# Mutating a nanobody against a Polaribacter filamentus protein

The target is the peptidase S9A N-terminal domain-containing protein from Polaribacter filamentus.

Target sequence: MGRKKIAISITSQDKEISEIIILDIPSKTRSSEVIKNCWPSGIGGIHWLPDNSGLIYTHIPEIDKNSKNYILNTASVIYKLGDSPKNSKTLFSKTNNPELDLKSKDFCIIYFWNQTDKYLIAKVGGIGFKDYYYAPVNSITNKKIQWKPLFKKNIK

Starting nanobody, numbered sequentially: QVQLVESGGGLVQAGGSLRLSCVVSGSISRFYVRGWYRQAPGKQRELVAAIDFGGITDYVDSVKGRFTISKDNAKKTVYLQMNSLKPEDTADYFCNLGSLGPFDEYVWGQGTQVTVSS

Predicted structure:
């Protein structure tokens, strides 16, 4: 099935928070939903599912920027086309993955290497060395993904 | 390509101050961590200060309260304000940017020398 929709990530120059707009190519219309508080596309973490049923992106919770609030508790989520972004399912976060001992300041990012990947890669970002995990792509339908370590600590 | 150019190093008396700048060619917004490292002769390179894209900072204990890292995304610049300098701060100082792409990309500058005389 050919691609009928594209996702457009919109970030003002040198801003660190973006929005995603979904455009329907045949009708030349955009979805009424705007996905807000997204990680900028330039650093990755925005991916179509292989079947084009939705997007994986990194959600940045709303933060009061006037109080020097930090970017905390980021989560990789799956947005299903046709749903509200507020209903997106969390795939990788400190809250959902307490067994991984993540910190609130850790960035929780999911990547694919390419379109044919059978595995999700979860990457913990932040200051210093951070861990990588993996899980099968089909595990996104589970209530909770069981993330497995990809690399040993202290790998150079 | 992203390139980093450090400036602001030099010779300073103990107790003095210097401000290092790291100017980025290209977009700085794709880098999740920005940092300063230093390397003294015969020693391993060590992290001095880091700031993530969310604004959280971290410092090596020996510089806490004396050094401040900051960023200015509009100027594509990362700063290190160094106050109350000590002879043990003498080193080459390097700017570093870390990207979160599917394969980590780390960008280093060429360094700027800081010499603190007693």
């Amino acid at each position: 099935m050919g691609r009928k929709k594209i996702a457009i990530s919109i970030t003002s120059q040198d801003k660190e928070i973006s929005e995603i707009i979904i455009l329907d190519i045949p009708s030349k219309t955009r979805s009424s939903e705007v996905i807000k508080n997204c990680w900028p596309s330039g650093i990755g973490g925005i991916h179509w599912l292989p079947d084009n049923s939705g997007l994986i992106y990194t959600h940045i919770p709303e933060i009061d920027k006037n109080s020097k609030n930090y970017i905390l508790n980021t989560a990789s989520v799956i947005y299903k086309l046709g749903d509200s972004p507020k209903n997106s399912k969390t795939l990788f976060s400190k809250t959902n993955n307490p067994e991984l001992d993540l910190k609130s300041k850790d960035f929780c990012i999911i990547y694919f290497w390419n379109q044919t990947d059978k595995y999700l890669i979860a990457k913990v970002g932040g200051i210093g060395f951070k861990d990588y995990y993996y899980a099968p792509v089909n595990s996104i339908t589970n209530k909770k993904i069981q993330w497995k370590p990809l690399f040993k600590k202290n790998i150079k | 390509q992203v390139q980093l150019v450090e400036s602001g190093g030099g010779l300073v008396q103990a107790g003095g101050s210097l401000r290092l700048s790291c100017v980025v060619s290209g977009s700085i917004s794709r880098f999740y961590v920005r940092g300063w490292y230093r390397q003294a002769p015969g020693k391993q390179r060590e992290l001095v200060a880091a700031i993530d894209f969310g604004g959280i900072t971290d410092y090596v204990d020996s510089v806490k309260g004396r050094f401040t890292i900051s960023k200015d995304n509009a100027k594509k610049t990362v700063y290190l304000q160094m106050n109350s300098l000590k002879p043990e701060d003498t080193a080459d100082y390097f700017c570093n940017l870390g990207s979160l792409g599917p394969f980590d990309e780390y960008v280093w500058g060429q360094g700027t020398q800081v010499t603190v005389s007693s």

All structures and binding outcomes here are computed, not measured.

## F53M/D104L

Binder F53, in CDR2, rests against target E16, W39, I71 and F107, while D104, in CDR3, forms a salt bridge with target K123. What happens with methionine and leucine in their places?

Computed binding goes down, and the start remains the running best. The candidate cannot be placed reliably, so losing either the ring or the charge could be responsible.

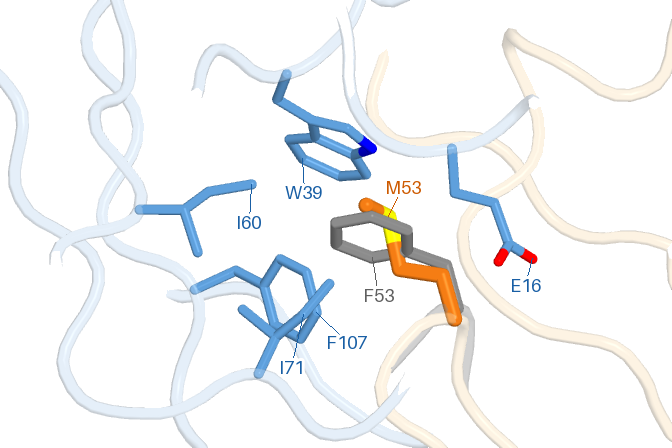
F53M near target E16, W39, I71 and F107, with the old side chain gray, the new orange and target residues blue. The close-ups each come from a single predicted structure, whose polar contacts are dashed; the text counts only contacts that most of the models share.

## I56Y

Binder I56, in CDR2, touches target Y70 and K105. How does tyrosine compare?

Computed binding goes up, making this the running best. Y56 meets target N69 and K105, and its ring may offer the lysine's chain a broader surface.

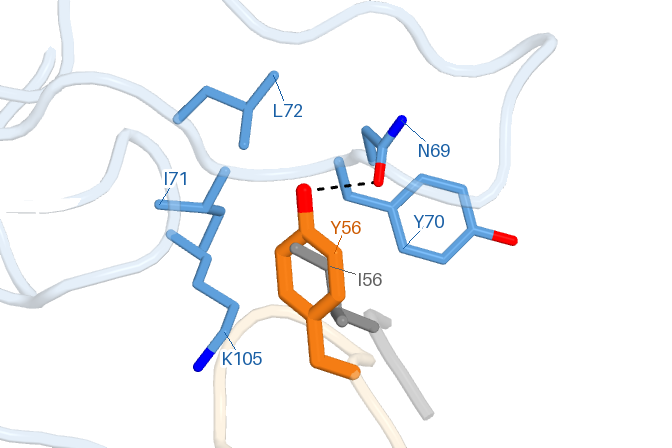
I56Y beside target N69, Y70 and K105.

## D52N/Y56I

In CDR2, binder D52 contacts target F107 and I127, and Y56 contacts target N69 and K105. What follows from neutralizing one and reverting the other?

The pair sends computed binding down. N52 only grazes target I71 and F107, while I56 meets target I71, L72 and K105. Undoing the earlier gain probably contributes, leaving D52N's effect uncertain.

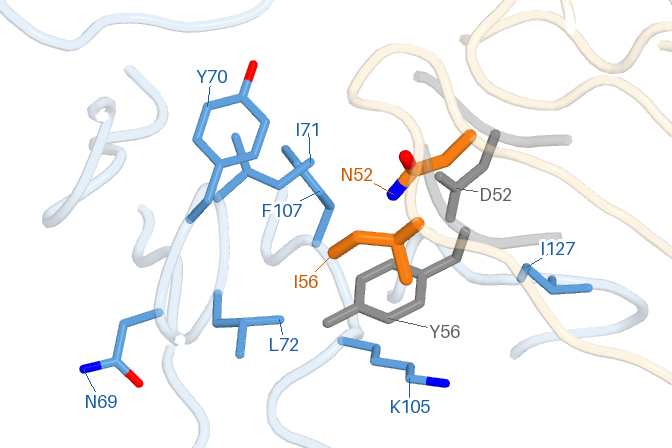
D52N/Y56I among target I71, K105, F107 and I127.

## Y56L

Can leucine stand in for binder Y56 against target N69 and K105?

Computed binding goes down, so tyrosine stays. L56 keeps only target K105. With isoleucine also falling short, a ring seems to suit this site better than a branched chain.

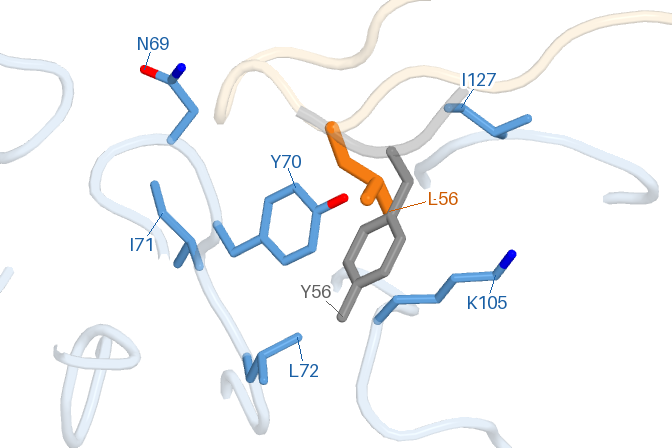
Y56L near target N69 and K105.

## G54A/D104E

Binder G54, in CDR2, brushes target K68, Y70, I71 and F107, while D104 pairs with target K123 and K130. What does one more carbon on each do?

Computed binding goes down sharply, and no reliable pose emerges. Alanine might crowd CDR2, or glutamate might misplace the charge, but there are no contacts to judge by.

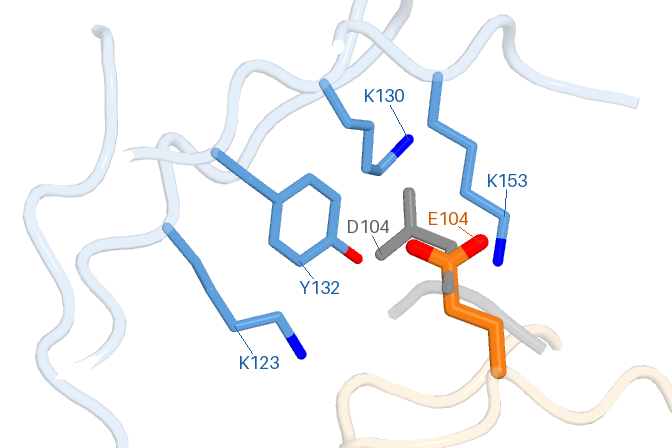
D104E with target K123 and K130.

## D58Y/G98Q

Binder D58, in CDR2, lies against target I127, while G98, in CDR3, has no steady partner. How do tyrosine and glutamine fare?

Together they bring computed binding up, and both join the running best. Y58 still touches target I127, plausibly suiting that hydrophobic residue better than a carboxylate does. Q98 makes no steady contact, though its contribution cannot be excluded.

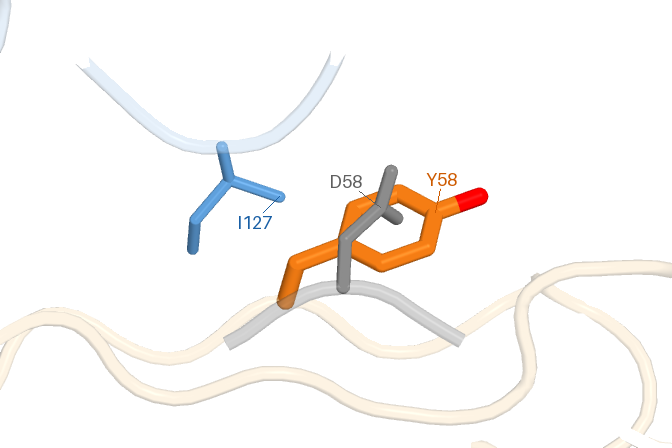
D58Y beside target I127.

## Y56N/D104G

Binder Y56 now touches target K105 and I127, and D104 bridges to target K123. What if both shrink?

Computed binding goes down. N56 retains only target K105, and G104 scarcely reaches target K123. Reduced packing and the missing charge are both plausible causes.

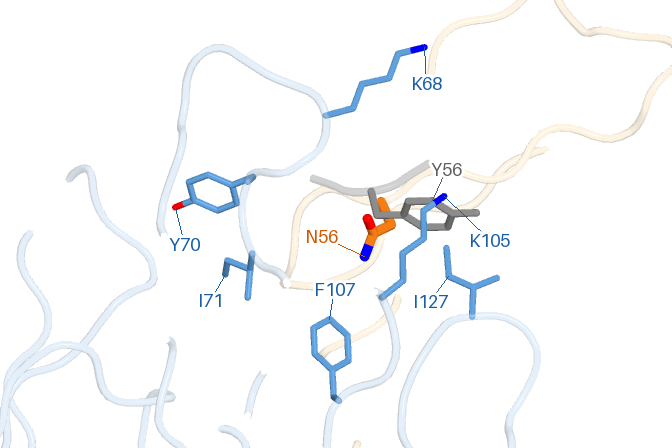
Y56N near target K105 and I127.

## G54I/F103Y

Binder G54 skims target Y70 and I71, while F103, in CDR3, has no stable contact. What comes of enlarging both?

This candidate takes computed binding far down. I54 presses against target E16 and I71, and Y103 grazes target K123. Binder R34 and K71 lose their salt bridges to target E16, suggesting that isoleucine disrupts this patch.

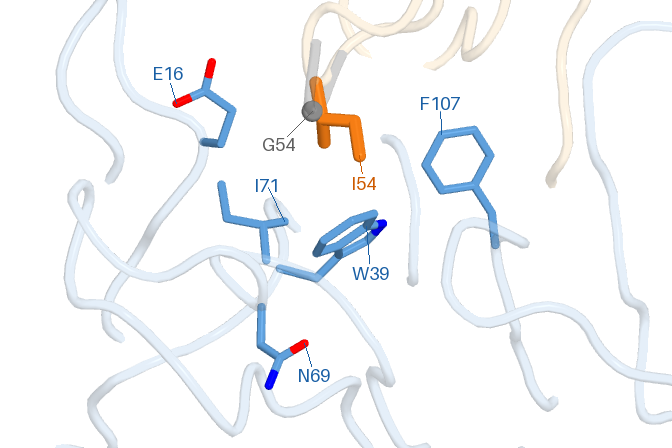
G54I beside target E16 and I71.

## D52L/P102L

Binder D52 sits against target F107 and I127, and P102, in CDR3, against target Y111. How does leucine do at both positions?

Computed binding goes up, and the pair is carried forward. L52 contacts target K105, F107 and I127, while L102 has no steady partner. The pose shifts, bringing framework Y37 and L47 onto target I155 and I127, respectively, and breaking binder D104's salt bridge. Removing a charge from hydrophobic surroundings probably helps, although neither mutation is tested alone.

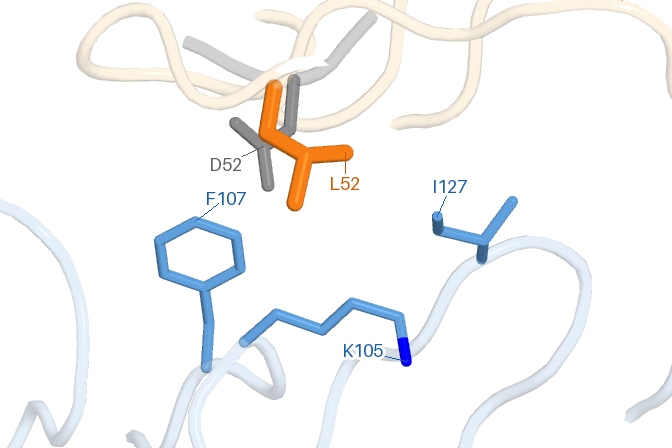
D52L among target K105, F107 and I127.

## G55L

Binder G55, in CDR2, lightly touches target E16. Is there a place for leucine here?

Computed binding goes down steeply. L55 reaches target K65 and Y70, but binder Y32 loses target G126 and binder F53 loses target P40. The loop may depend on glycine's small size or backbone freedom.

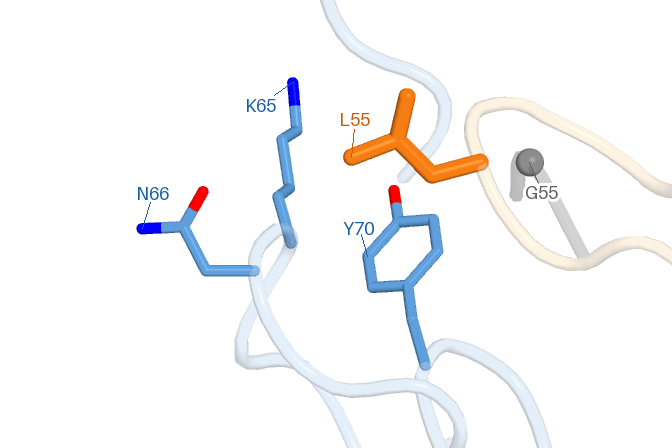
G55L near target K65 and Y70.

## F53N/G54N

Binder F53 nestles among target E16, W39, P40, I43, I71 and F107, while G54's backbone hydrogen-bonds to target E16. What do two asparagines change?

They drive computed binding far down. In a shifted pose, N53 merely brushes target E16, and N54 meets target Y70 and I71. A small amide probably fills the hydrophobic site poorly, and losing glycine may add to the cost.

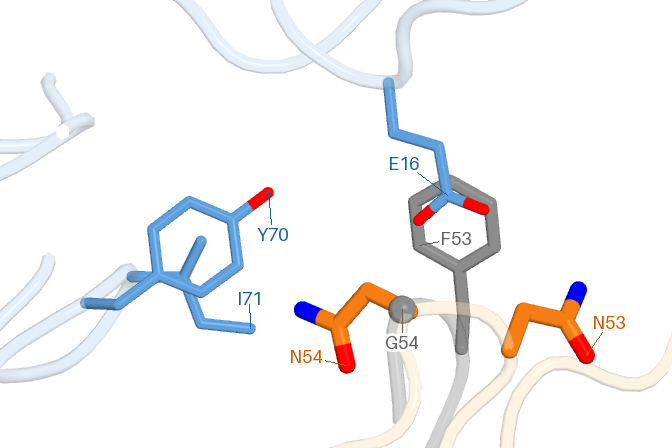
F53N/G54N near target E16, Y70 and I71, with the old binder laid onto the new pose.

## Y32W/Y106S

Binder Y32, in CDR1, contacts target F107, G125, G126 and K130. Binder Y106, in CDR3, contacts target G128, N154 and I155. Both also hydrogen-bond to the target. What if the first grows and the second shrinks?

Computed binding goes down. W32 keeps most of the packing without the hydrogen bonds, and S106 has no steady contact. Either loss could explain the result.

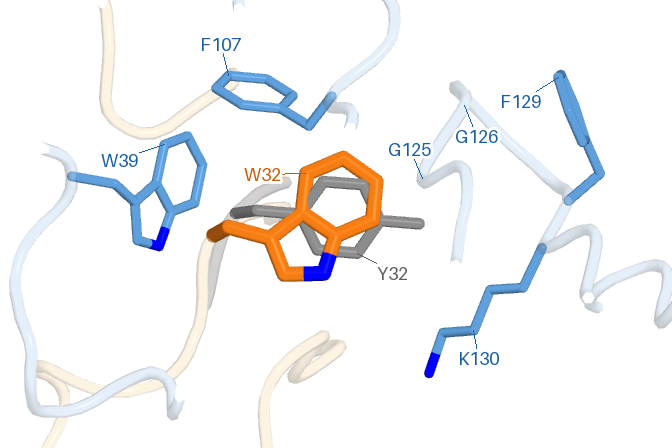
Y32W beside target F107, G125 and G126.

## N96E

Binder N96, in CDR3, only just reaches target I155. What does glutamate do there?

Computed binding goes down by a wide margin. E96 finds no lasting partner, and binder Y32, V33 and Y37 lose target G126, I127 and I155, respectively. A charge near this nonpolar surface may unsettle the packing.

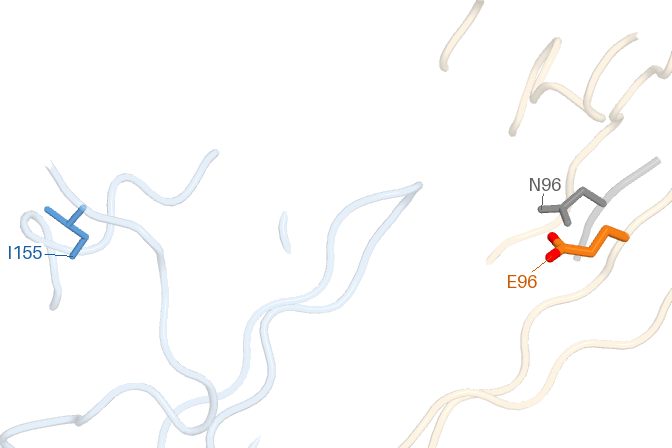
N96E near target I155.

## Y32P/F53L

Binder Y32 lies on target F107 and hydrogen-bonds to the backbone of target G126 and F129, while F53 occupies the patch around target W39. How do proline and leucine compare with these rings?

Computed binding goes up, giving a new running best. P32 meets target I43 and F107, and L53 keeps every former partner except target P40. Binder Q98 now bonds to the backbone of target G126 and F129, so proline may make room for it to take over tyrosine's role. Each mutation's share is unknown.

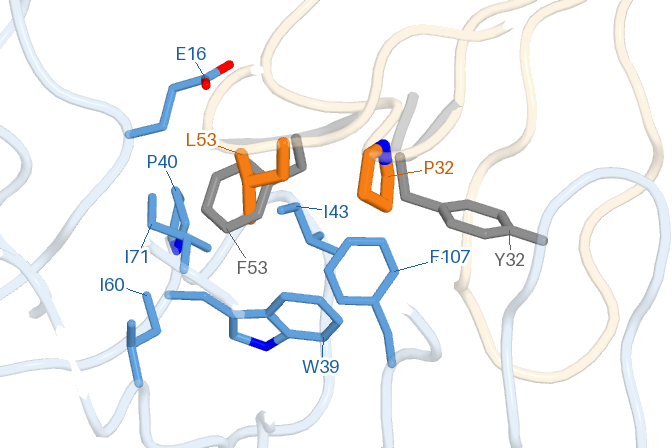
Y32P/F53L among target W39, I43, I71 and F107.

## L52F

Binder L52 touches target K105, F107 and I127. What is the effect of an aromatic ring here?

Computed binding goes down sharply. F52 keeps target F107 and I127 but loses K105, and binder R34 loses its salt bridge to target E16. The bulkier ring probably displaces the binder, at a cost that binder D104's regained salt bridges do not offset.

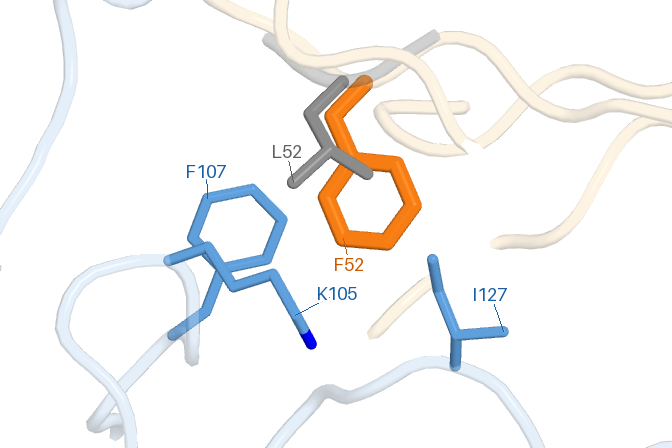
L52F beside target K105, F107 and I127.

## What the target wants

The best candidate overall carries Y32P/D52L/F53L/I56Y/D58Y/G98Q/P102L, with computed binding far above the start and a confidently predicted interface.

Final sequence: QVQLVESGGGLVQAGGSLRLSCVVSGSISRFPVRGWYRQAPGKQRELVAAILLGGYTYYVDSVKGRFTISKDNAKKTVYLQMNSLKPEDTADYFCNLQSLGLFDEYVWGQGTQVTVSS

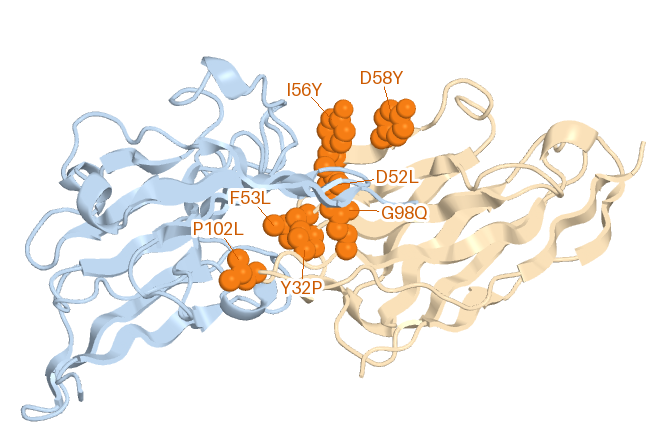
The final complex, with the target pale blue, the binder pale orange and mutated side chains as orange spheres.

The predictions favor well-fitted hydrophobic coverage of target W39, F107 and I127, supplied by binder P32, L52, L53, Y58 and L100. Tyrosine is preferred at binder position 56, against target K105. In CDR3, Q98 and Y106 offer polar side chains that hydrogen-bond to the target backbone. Most gains come from paired mutations, so individual preferences are clearest for tyrosine at 56 and leucine over phenylalanine at 52.

The predictions also favor keeping binder G55, N96 and, less certainly, G54 and D104. They disfavor added bulk at 54 and 55, a negative charge at 96 and probably small polar residues at 53 and 106.